# Side-chain requirements for a nanobody against an acidic protein surface

An acidic protein surface poses a problem of compensation. Its carboxylates are well solvated, so a binder that covers them must replace the water it displaces, while also fitting the nonpolar groups that lie between them. The target here, a glycosyl transferase family 3 N-terminal domain-containing protein from Gammaproteobacteria, presents such a surface, with glutamates, methionines and prolines spread over helices and loops.

Target sequence: MQDEDIMTGEMLVETVENQLADGNPIQVKETLMRLMMTGTPREEAIEMIACALSVEVFDVVKNGGSFDLKRYAENLSALPDMPWEFED

Starting nanobody (VHH) sequence: QGQLVESGGGLVQPGGSLRLSCADAGSTYRTINMAWYRQAPGKERELVARIWSSGLATYADFVKGRFTISRDNAKSTLYLQMNSLKPEDTAMYYCARLALPDYGLTRYWGQGTRVTVSA

The two are predicted to dock like this:
């Protein structure tokens, strides 16, 4: 019996907050500072970072992949753009 | 769950302007951002503009300052002001909302509004 391993939006945000508290990966803090310095409120910057994090979480949970720090960092540097989105 | 309803499309001459609207009725989840996409005949859907809750907007390169995305906080309505329209802007324009539901991130789409730019 498997658990219902569902990543909620609130869990994504909390994971970003934990990354900040731990200082790991450092790119999360660097991205938060950049977004805030260019005028983004902290709460929204956390949501932007959560969008980038969701790519990694989806890959781990649904595809059996591993967390790819290089991809995460690249997506973080693109915020507030989201170039990883697919055309539907 | 909310529904997105676009309006404001139509036929316009090159150089003209249109203002698209998107009403977001009955949303139950937090909205992260909203966006306009377009799809021309025979082409893939492409991002036109995105606006975050703070009002920060990002635009596709082809927009080149001709379009402005905005949001009316009081009415939960998204707008796209399109100026200096060109024939290559002819497409179906779709409103999209990125939401933070209890289950992951989810994007919701409207049914689209048609824009035709022709002499």
């Amino acid at each position: 019996m498997q658990d219902e391993d569902i990543m909620t939006g609130e869990m994504l945000v909390e994971t970003v907050e934990n990354q900040l508290a731990d200082g790991n990966p450092i790119q999360v803090k660097e991205t938060l500072m950049r977004l805030m310095m260019t005028g983004t409120p902290r709460e929204e910057a956390i949501e932007m970072i959560a969008c980038a994090l969701s790519v990694e979480v989806f890959d781990v949970v649904k595809n059996g992949g591993s967390f790819d720090l290089k991809r995460y960092a690249e997506n973080l540097s693109a915020l507030p753009d989201m170039p990883w989105e697919f055309e539907d | 769950q909310g529904q997105l309803v676009e309006s404001g499309g139509g036929l316009v001459q090159p150089g003209g302007s249109l203002r698209l609207s998107c009403a977001d009725a009955g949303s139950t989840y937090r909205t992260i951002n909203m966006a306009w996409y377009r799809q021309a005949p025979g082409k893939e859907r492409e991002l036109v503009a995105r606006i975050w809750s703070s009002g920060l907007a990002t635009y596709a390169d082809f927009v080149k300052g001709r379009f402005t995305i905005s949001r009316d906080n009081a009415k939960s309505t998204l707008y796209l002001q399109m100026n200096s329209l060109k024939p290559e802007d002819t497409a179906m324009y779709y409103c999209a909302r990125l939401a933070l539901p209890d289950y992951g991130l989810t994007r919701y789409w409207g049914q689209g509004t048609r824009v035709t730019v022709s002499a």

All structures and binding effects described here are inferred by computation, and none has been observed experimentally. Residues are numbered sequentially along each chain, without an antibody numbering scheme. Each round is compared with the parent sequence, the best design up to that point, and its substitutions are carried forward only if predicted binding is improved.

## 1. Ser54Asp + Leu105Val

The binder's Ser54, in CDR2, rests against target Pro41 and hydrogen-bonds to Glu44 through both backbone and side chain. Leu105, in CDR3, contacts the target's Leu12, Cys51 and Ser54. With both replaced, predicted affinity decreases sharply, and no reliable complex is modelled. Aspartate may repel Glu44 and valine may reach too short a distance, but their effects cannot be separated.

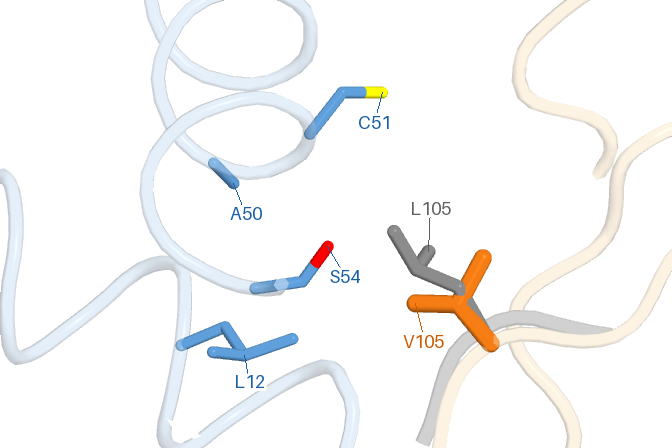
Leu105Val is overlaid on the parent pose, with the old side chain gray, the new one orange, and target Leu12, Ala50, Cys51 and Ser54 blue. The close-ups each come from a single predicted structure, whose polar contacts are dashed; some don't hold up in repeat predictions, and the text doesn't count them.

## 2. Leu100Gly + Tyr103Lys

In CDR3, Leu100 lies against target Gly9 and Tyr103 against target Ile6. The pair of substitutions is computed to be unfavorable, leaving the binding geometry uncertain. Lost nonpolar contact or a more flexible loop could be responsible.

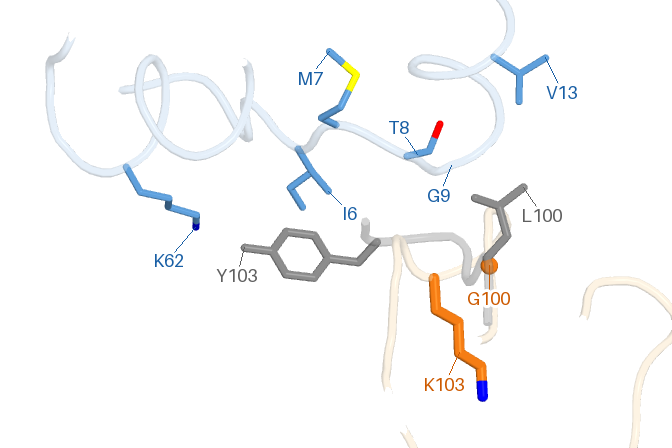
Leu100Gly + Tyr103Lys is overlaid on the parent pose near target Ile6, Met7, Thr8 and Gly9.

## 3. Trp52Val + Leu98Phe

Trp52 of CDR2 contacts target Glu44, Met48, Cys51, Pro80 and Met82, and donates a hydrogen bond to the Pro80 backbone. Leu98 of CDR3 only grazes target Cys51 and Met82. Predicted binding is greatly reduced, and the variant cannot be placed with confidence. Valine probably leaves much of the indole's space empty, although the larger residue at 98 may also interfere.

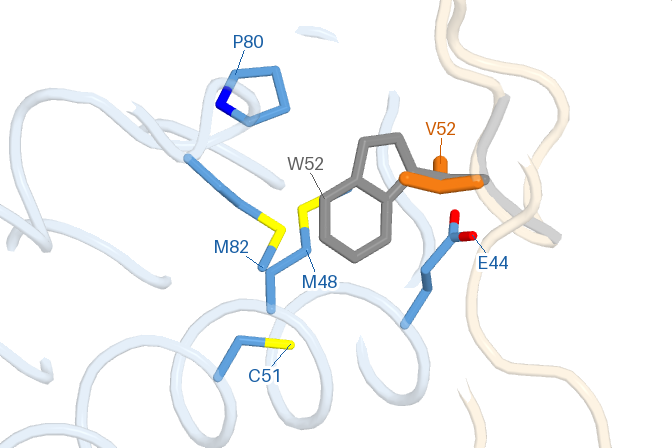
Trp52Val is overlaid on the parent pose among target Glu44, Met48, Cys51, Pro80 and Met82.

## 4. Asn33Leu + Tyr103Glu

Asn33 of CDR1 makes marginal contact with target Met82, while the binder's Tyr103 covers target Ile6. Predicted affinity decreases, with no dependable model of the new contacts. Adding a carboxylate near an acidic target is one plausible cost, and removing the amide at 33 is another.

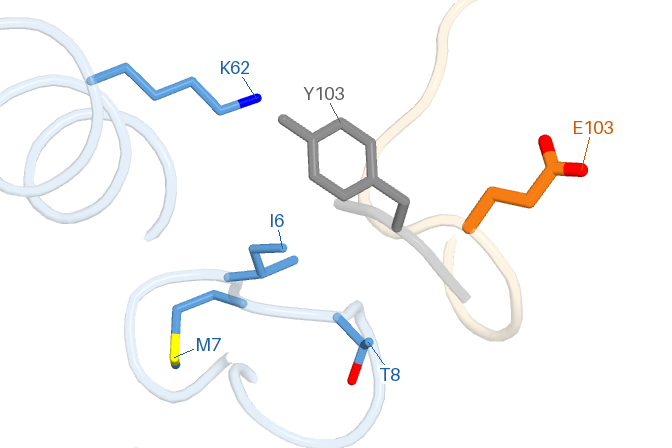
Tyr103Glu is shown with target Ile6, Met7, Thr8 and Lys62.

## 5. Trp52Leu + Gly104Met

The binder's Trp52 spans the target's Met48 helix and Pro80 loop, and Gly104 of CDR3 forms a main-chain hydrogen bond with target Met7. This combination is computed to be strongly unfavorable and yields no credible pose. Leucine cannot supply the indole's hydrogen bond, and methionine may obstruct the close approach of the two backbones.

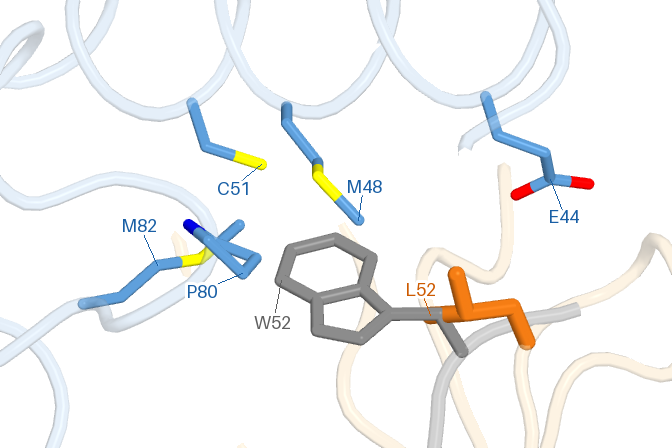
Trp52Leu is shown among target Glu44, Met48, Cys51, Pro80 and Met82.

## 6. Ser54Pro + Leu105Ile

The binder's Ser54 hydrogen-bonds to target Glu44, and its Leu105 sits against target Leu12, Cys51 and Ser54. Predicted binding is reduced by a wide margin, and the interface is unresolved. Proline has neither a backbone NH nor a hydroxyl to offer Glu44, while isoleucine branches closer to the backbone than leucine and may fit poorly. Either could explain the loss.

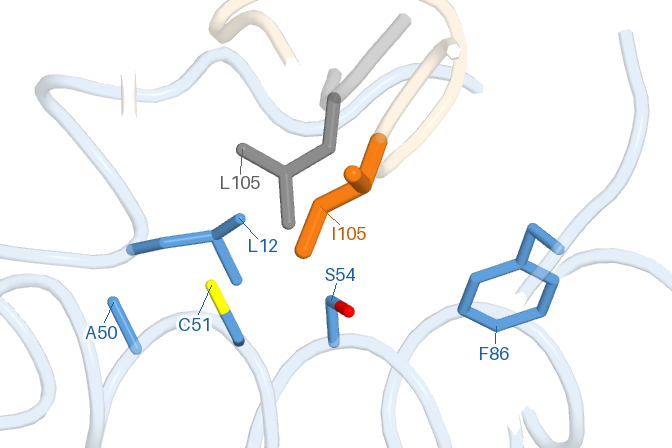
Leu105Ile appears beside target Leu12, Ala50, Cys51, Ser54 and Phe86.

## 7. Thr58Ser + Gly104Leu

Thr58 of CDR2 touches target Pro80, and the binder's Gly104 pairs with the backbone of target Met7. Predicted affinity decreases, and no trustworthy arrangement emerges. As in round 5, a side chain at 104 may disturb the backbone pairing, though the lost threonine methyl group could also matter.

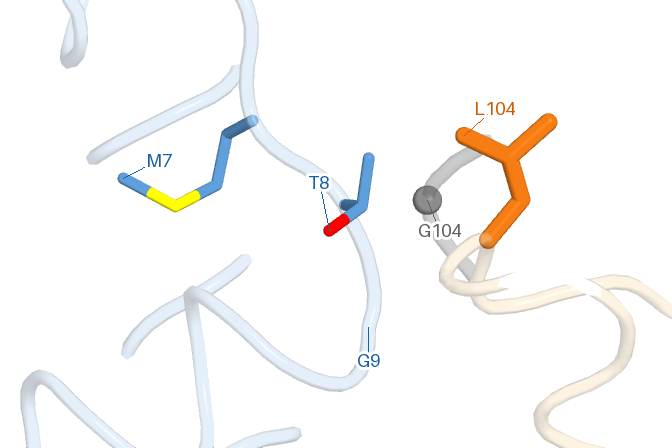
Gly104Leu is shown next to target Met7, Thr8 and Gly9.

## 8. Trp52Phe

The binder's Trp52, which contacts target Met48, Pro80, Met82 and their neighbors, is now replaced alone. The substitution is computed to be highly unfavorable, with no well-defined complex. An aromatic ring is therefore not enough in these predictions. The size of the indole, its hydrogen bond to the Pro80 backbone, or both probably matter, consistent with the valine and leucine variants.

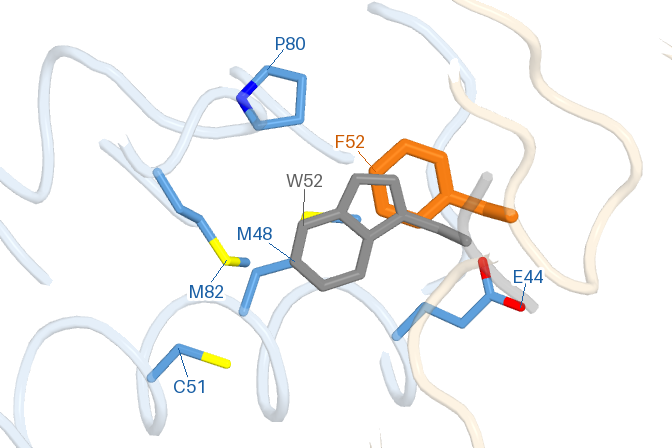
Trp52Phe appears among target Glu44, Met48, Cys51, Pro80 and Met82.

## 9. Asp102Gly

Asp102 of CDR3 only brushes target Thr8. Predicted binding is essentially unchanged, so the parent sequence is retained. Glycine keeps the same marginal contact, suggesting that the aspartate side chain contributes little on balance.

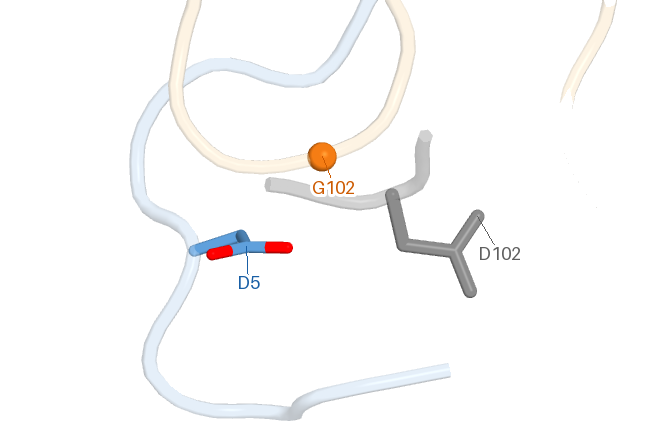
Asp102Gly is shown near target Asp5, with the parent binder overlaid on the variant's pose.

## 10. Arg50Phe

Arg50 of CDR2 lies along target Met82 and forms a salt bridge with Glu85. With phenylalanine in its place, predicted binding is reduced and the pose becomes uncertain. A phenyl ring might still cover methionine, but it cannot pair with a carboxylate, which is the likely cost.

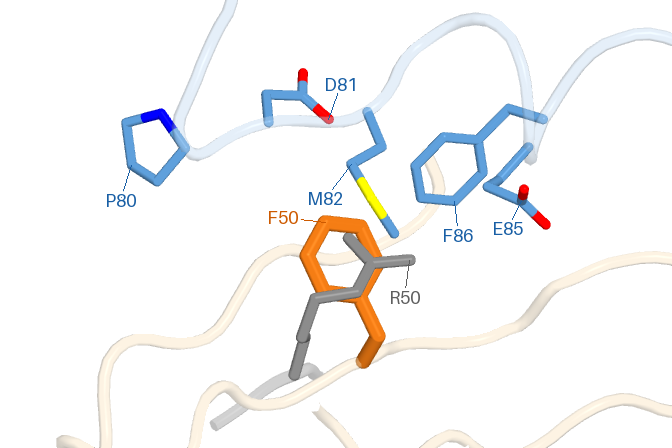
Arg50Phe is shown with target Pro80, Asp81, Met82, Glu85 and Phe86.

## 11. Ile32His + Tyr103Val

Ile32 of CDR1 contacts target Cys51, and Tyr103 of CDR3 contacts target Ile6. Predicted affinity decreases steeply, and the new contacts cannot be assigned. Both substitutions may weaken nonpolar packing. Every variant lacking Tyr103 has fared worse, but each carries a second substitution, so the tyrosine's own contribution is unknown.

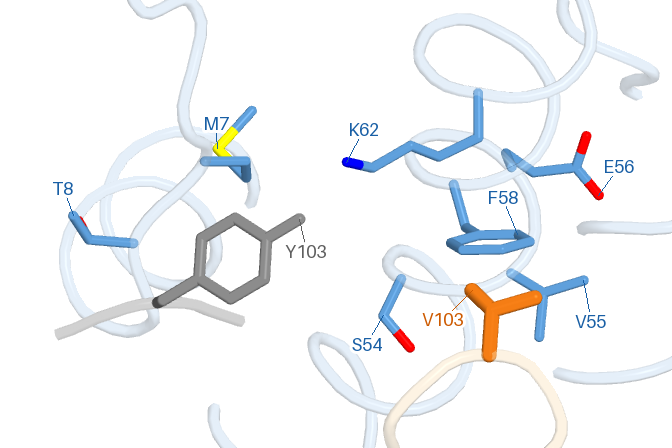
Tyr103Val is overlaid on the parent pose near target Met7, Thr8, Val55, Phe58 and Lys62.

## 12. Asn33His

The binder's Asn33 lies just within reach of target Met82. Histidine here is computed to be unfavorable, and the complex is not reliably modelled. So faint an original contact does not explain the result. Limited room for a larger side chain is one possibility, and would also fit the leucine variant of round 4.

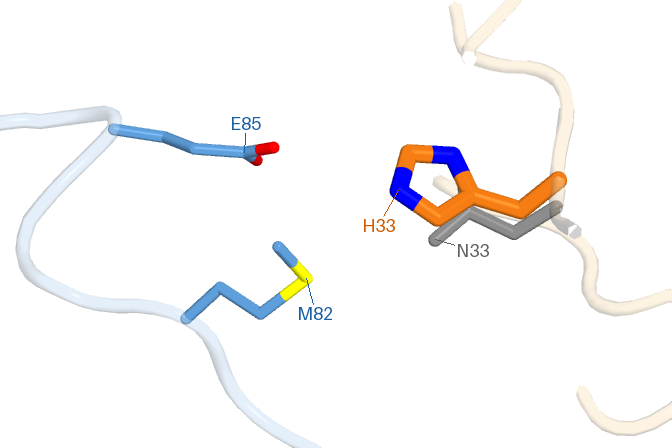
Asn33His appears beside target Met82 and Glu85.

## 13. Ser54Pro + Leu56Lys

Within CDR2, Ser54 engages target Pro41 and Glu44, while Leu56 leans on target Pro80. Predicted binding is severely reduced, without a convincing pose. Proline again removes the donors to Glu44, and lysine brings charge to a nonpolar contact, so both may contribute.

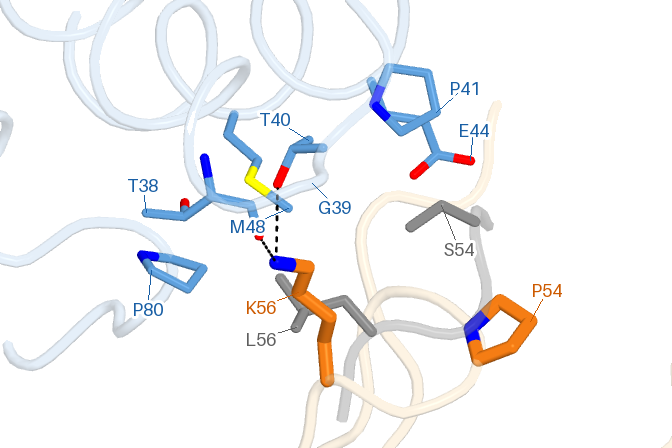
Ser54Pro + Leu56Lys is shown with target Thr40, Pro41, Glu44, Met48 and Pro80.

## 14. Leu56Trp

This round changes only the binder's Leu56, which rests on target Pro80. Predicted affinity decreases greatly, and the binder's placement is indeterminate. Tryptophan is also hydrophobic, so excess bulk or unsuitable shape is the more likely difficulty.

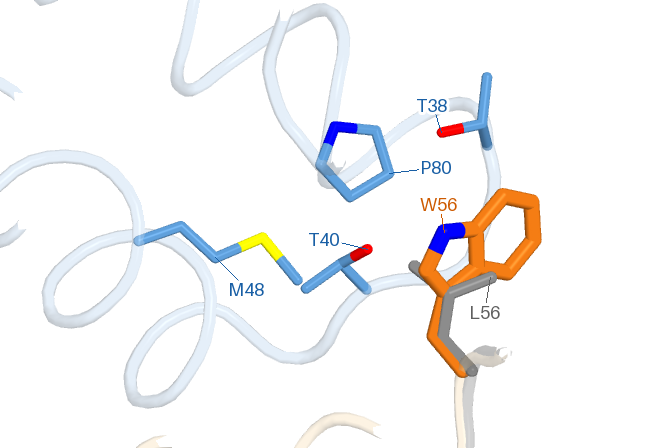
Leu56Trp is overlaid on the parent pose near target Thr38, Thr40, Met48 and Pro80.

## 15. Arg30Lys + Ser53Leu

Arg30 of CDR1 scarcely reaches target Glu47, and Ser53 of CDR2 hydrogen-bonds through its backbone to target Glu44. Predicted binding is improved, and the variant becomes the parent sequence. Lys30 forms salt bridges with target Glu43 and Glu47, while Leu53 preserves the backbone bond. Better charge pairing with this acidic helix is a plausible reason, but neither substitution is tested alone.

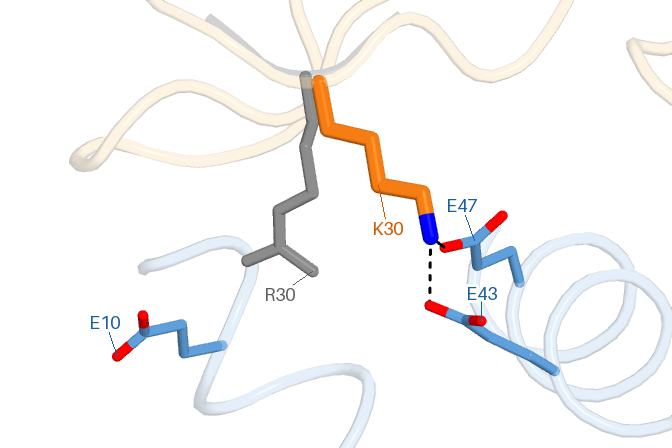
Arg30Lys is shown with target Glu10, Glu43 and Glu47.

## 16. Pro101Thr

Pro101 of CDR3 makes only glancing contact with target Gly9. The substitution is computed to be strongly favorable and is carried forward. Thr101 now forms a backbone-to-backbone hydrogen bond with Gly9. Replacing proline frees an amide NH and relaxes the main chain, so the gain probably owes more to the backbone than to the threonine side chain.

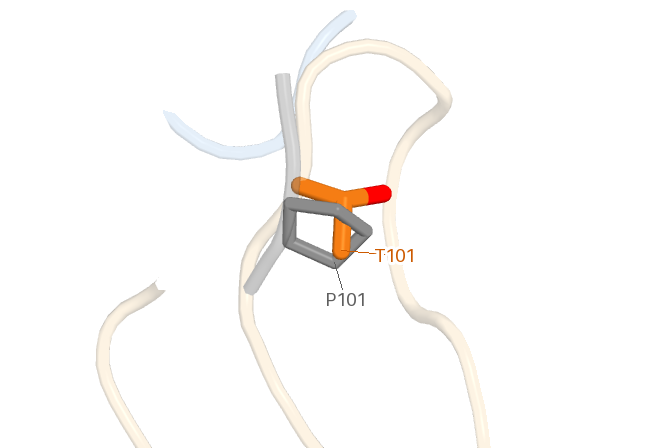
Pro101Thr is shown alone, with no target residue close enough to be drawn.

## 17. Ile32His + Arg50Gln

In the current parent sequence, Ile32 lies against target Glu47, and Arg50 contacts target Met82 and pairs with Glu85. Predicted affinity decreases sharply. The pose shifts, with His32 touching target Glu44 and Glu47 and hydrogen-bonding to the latter, and Gln50 bonding to the target's Pro80 backbone. The binder loses the salt bridges from positions 30 and 50, as well as the Trp52 hydrogen bond to Pro80. The new neutral bonds apparently fail to compensate, although the shift cannot be assigned to either substitution.

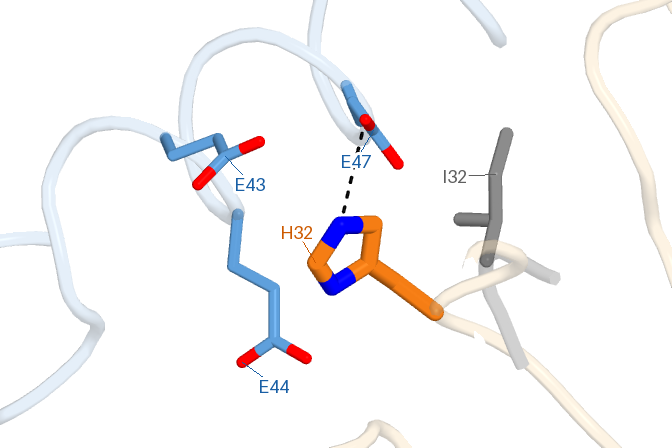
Ile32His appears beside target Glu43, Glu44 and Glu47.

## 18. Leu53Arg + Thr58Val

The binder's Leu53 bonds through its backbone to target Glu44. Its Thr58 now contacts target Pro80 and Asp81 and hydrogen-bonds to the aspartate. Predicted affinity increases, and both substitutions enter the parent sequence. Arg53 keeps the backbone bond and adds a salt bridge to target Glu47, Val58 retains the packing without the hydrogen bond, and the binder's Trp52 regains contact with target Cys51. The added charge pair, the more nonpolar contact at 58, or both may account for the gain.

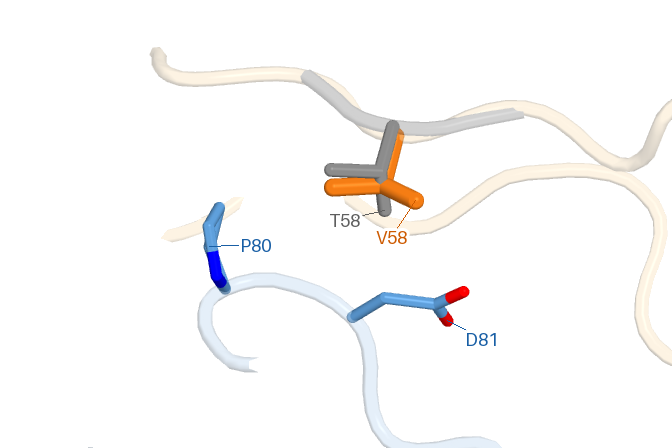
Thr58Val is shown against target Pro80 and Asp81.

## 19. Lys30Arg + Leu105Ala

The binder's Lys30 pairs with target Glu43 and Glu47, and its Leu105 covers target Cys51 and Ser54. Predicted binding is greatly reduced, and the parent sequence stands. Arg30 maintains the salt bridges, whereas Ala105 only skims target Leu12 and Ser54. The binder's Leu98 gains contact with target Met82, but its Trp52 loses Cys51 and its Gly104 loses the bond to Met7. These changes suggest that shortening residue 105 loosens the surrounding interface, though the substitution is not isolated.

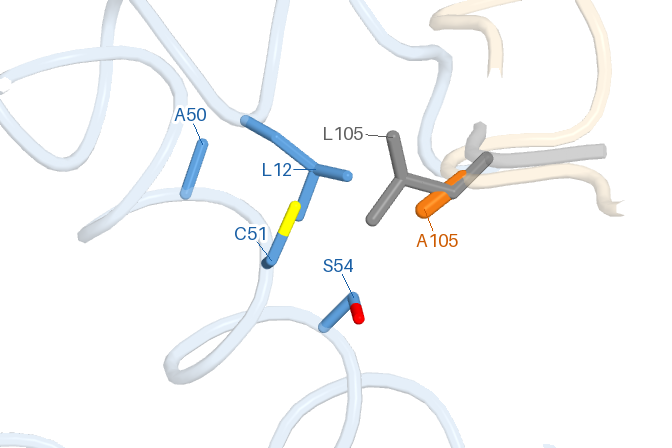
Leu105Ala is shown with target Leu12, Ala50, Cys51 and Ser54.

## The preferred design and the requirements of the site

The best design combines Arg30Lys + Ser53Arg + Thr58Val + Pro101Thr. Its predicted binding is greatly improved over the starting sequence, and its interface is modelled with confidence.

Final sequence: QGQLVESGGGLVQPGGSLRLSCADAGSTYKTINMAWYRQAPGKERELVARIWRSGLAVYADFVKGRFTISRDNAKSTLYLQMNSLKPEDTAMYYCARLALTDYGLTRYWGQGTRVTVSA

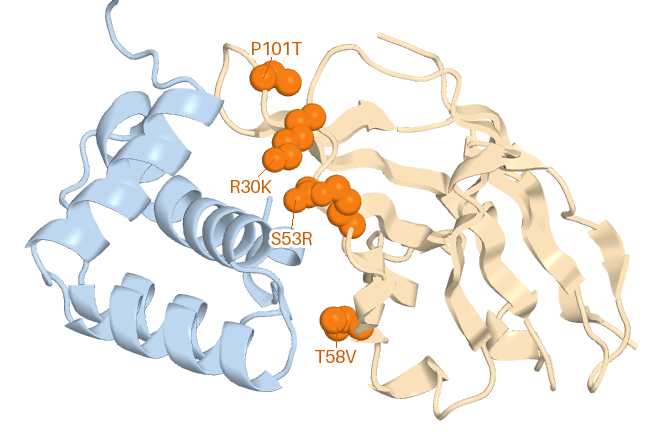
The final complex is shown with the target pale blue, the binder pale orange, and side chains that differ from the start as orange spheres.

The predictions favor a closely fitted nonpolar center. Tryptophan at binder position 52 bridges target Met48, Cys51, Pro80 and Met82, and even phenylalanine is a poor replacement. Medium-sized aliphatic residues accompany it, with Leu56 and Val58 on target Pro80 and Leu105 on target Cys51 and Ser54, although the evidence for 58 and 105 comes only from paired substitutions.

Around this center, the favored design places positive charges opposite the target's glutamates: Lys30 with Glu43 and Glu47, Arg53 with Glu47, and Arg50 and Arg107 with Glu85. The binder's framework also takes part, as Tyr37 hydrogen-bonds to target Glu85 and joins Leu47 against target Phe86. Main-chain bonding completes the interface, with a small hydroxyl-bearing residue at binder position 54 facing target Glu44, a non-proline residue at 101 facing target Gly9, and glycine at 104 facing target Met7.

The predictions argue against shrinking the binder's Trp52, enlarging its residues 33 or 56, and removing the charge at 50. More tentatively, they disfavor proline or aspartate at 54, histidine at 32, bulky residues at 104, and replacement of Tyr103 or Leu105.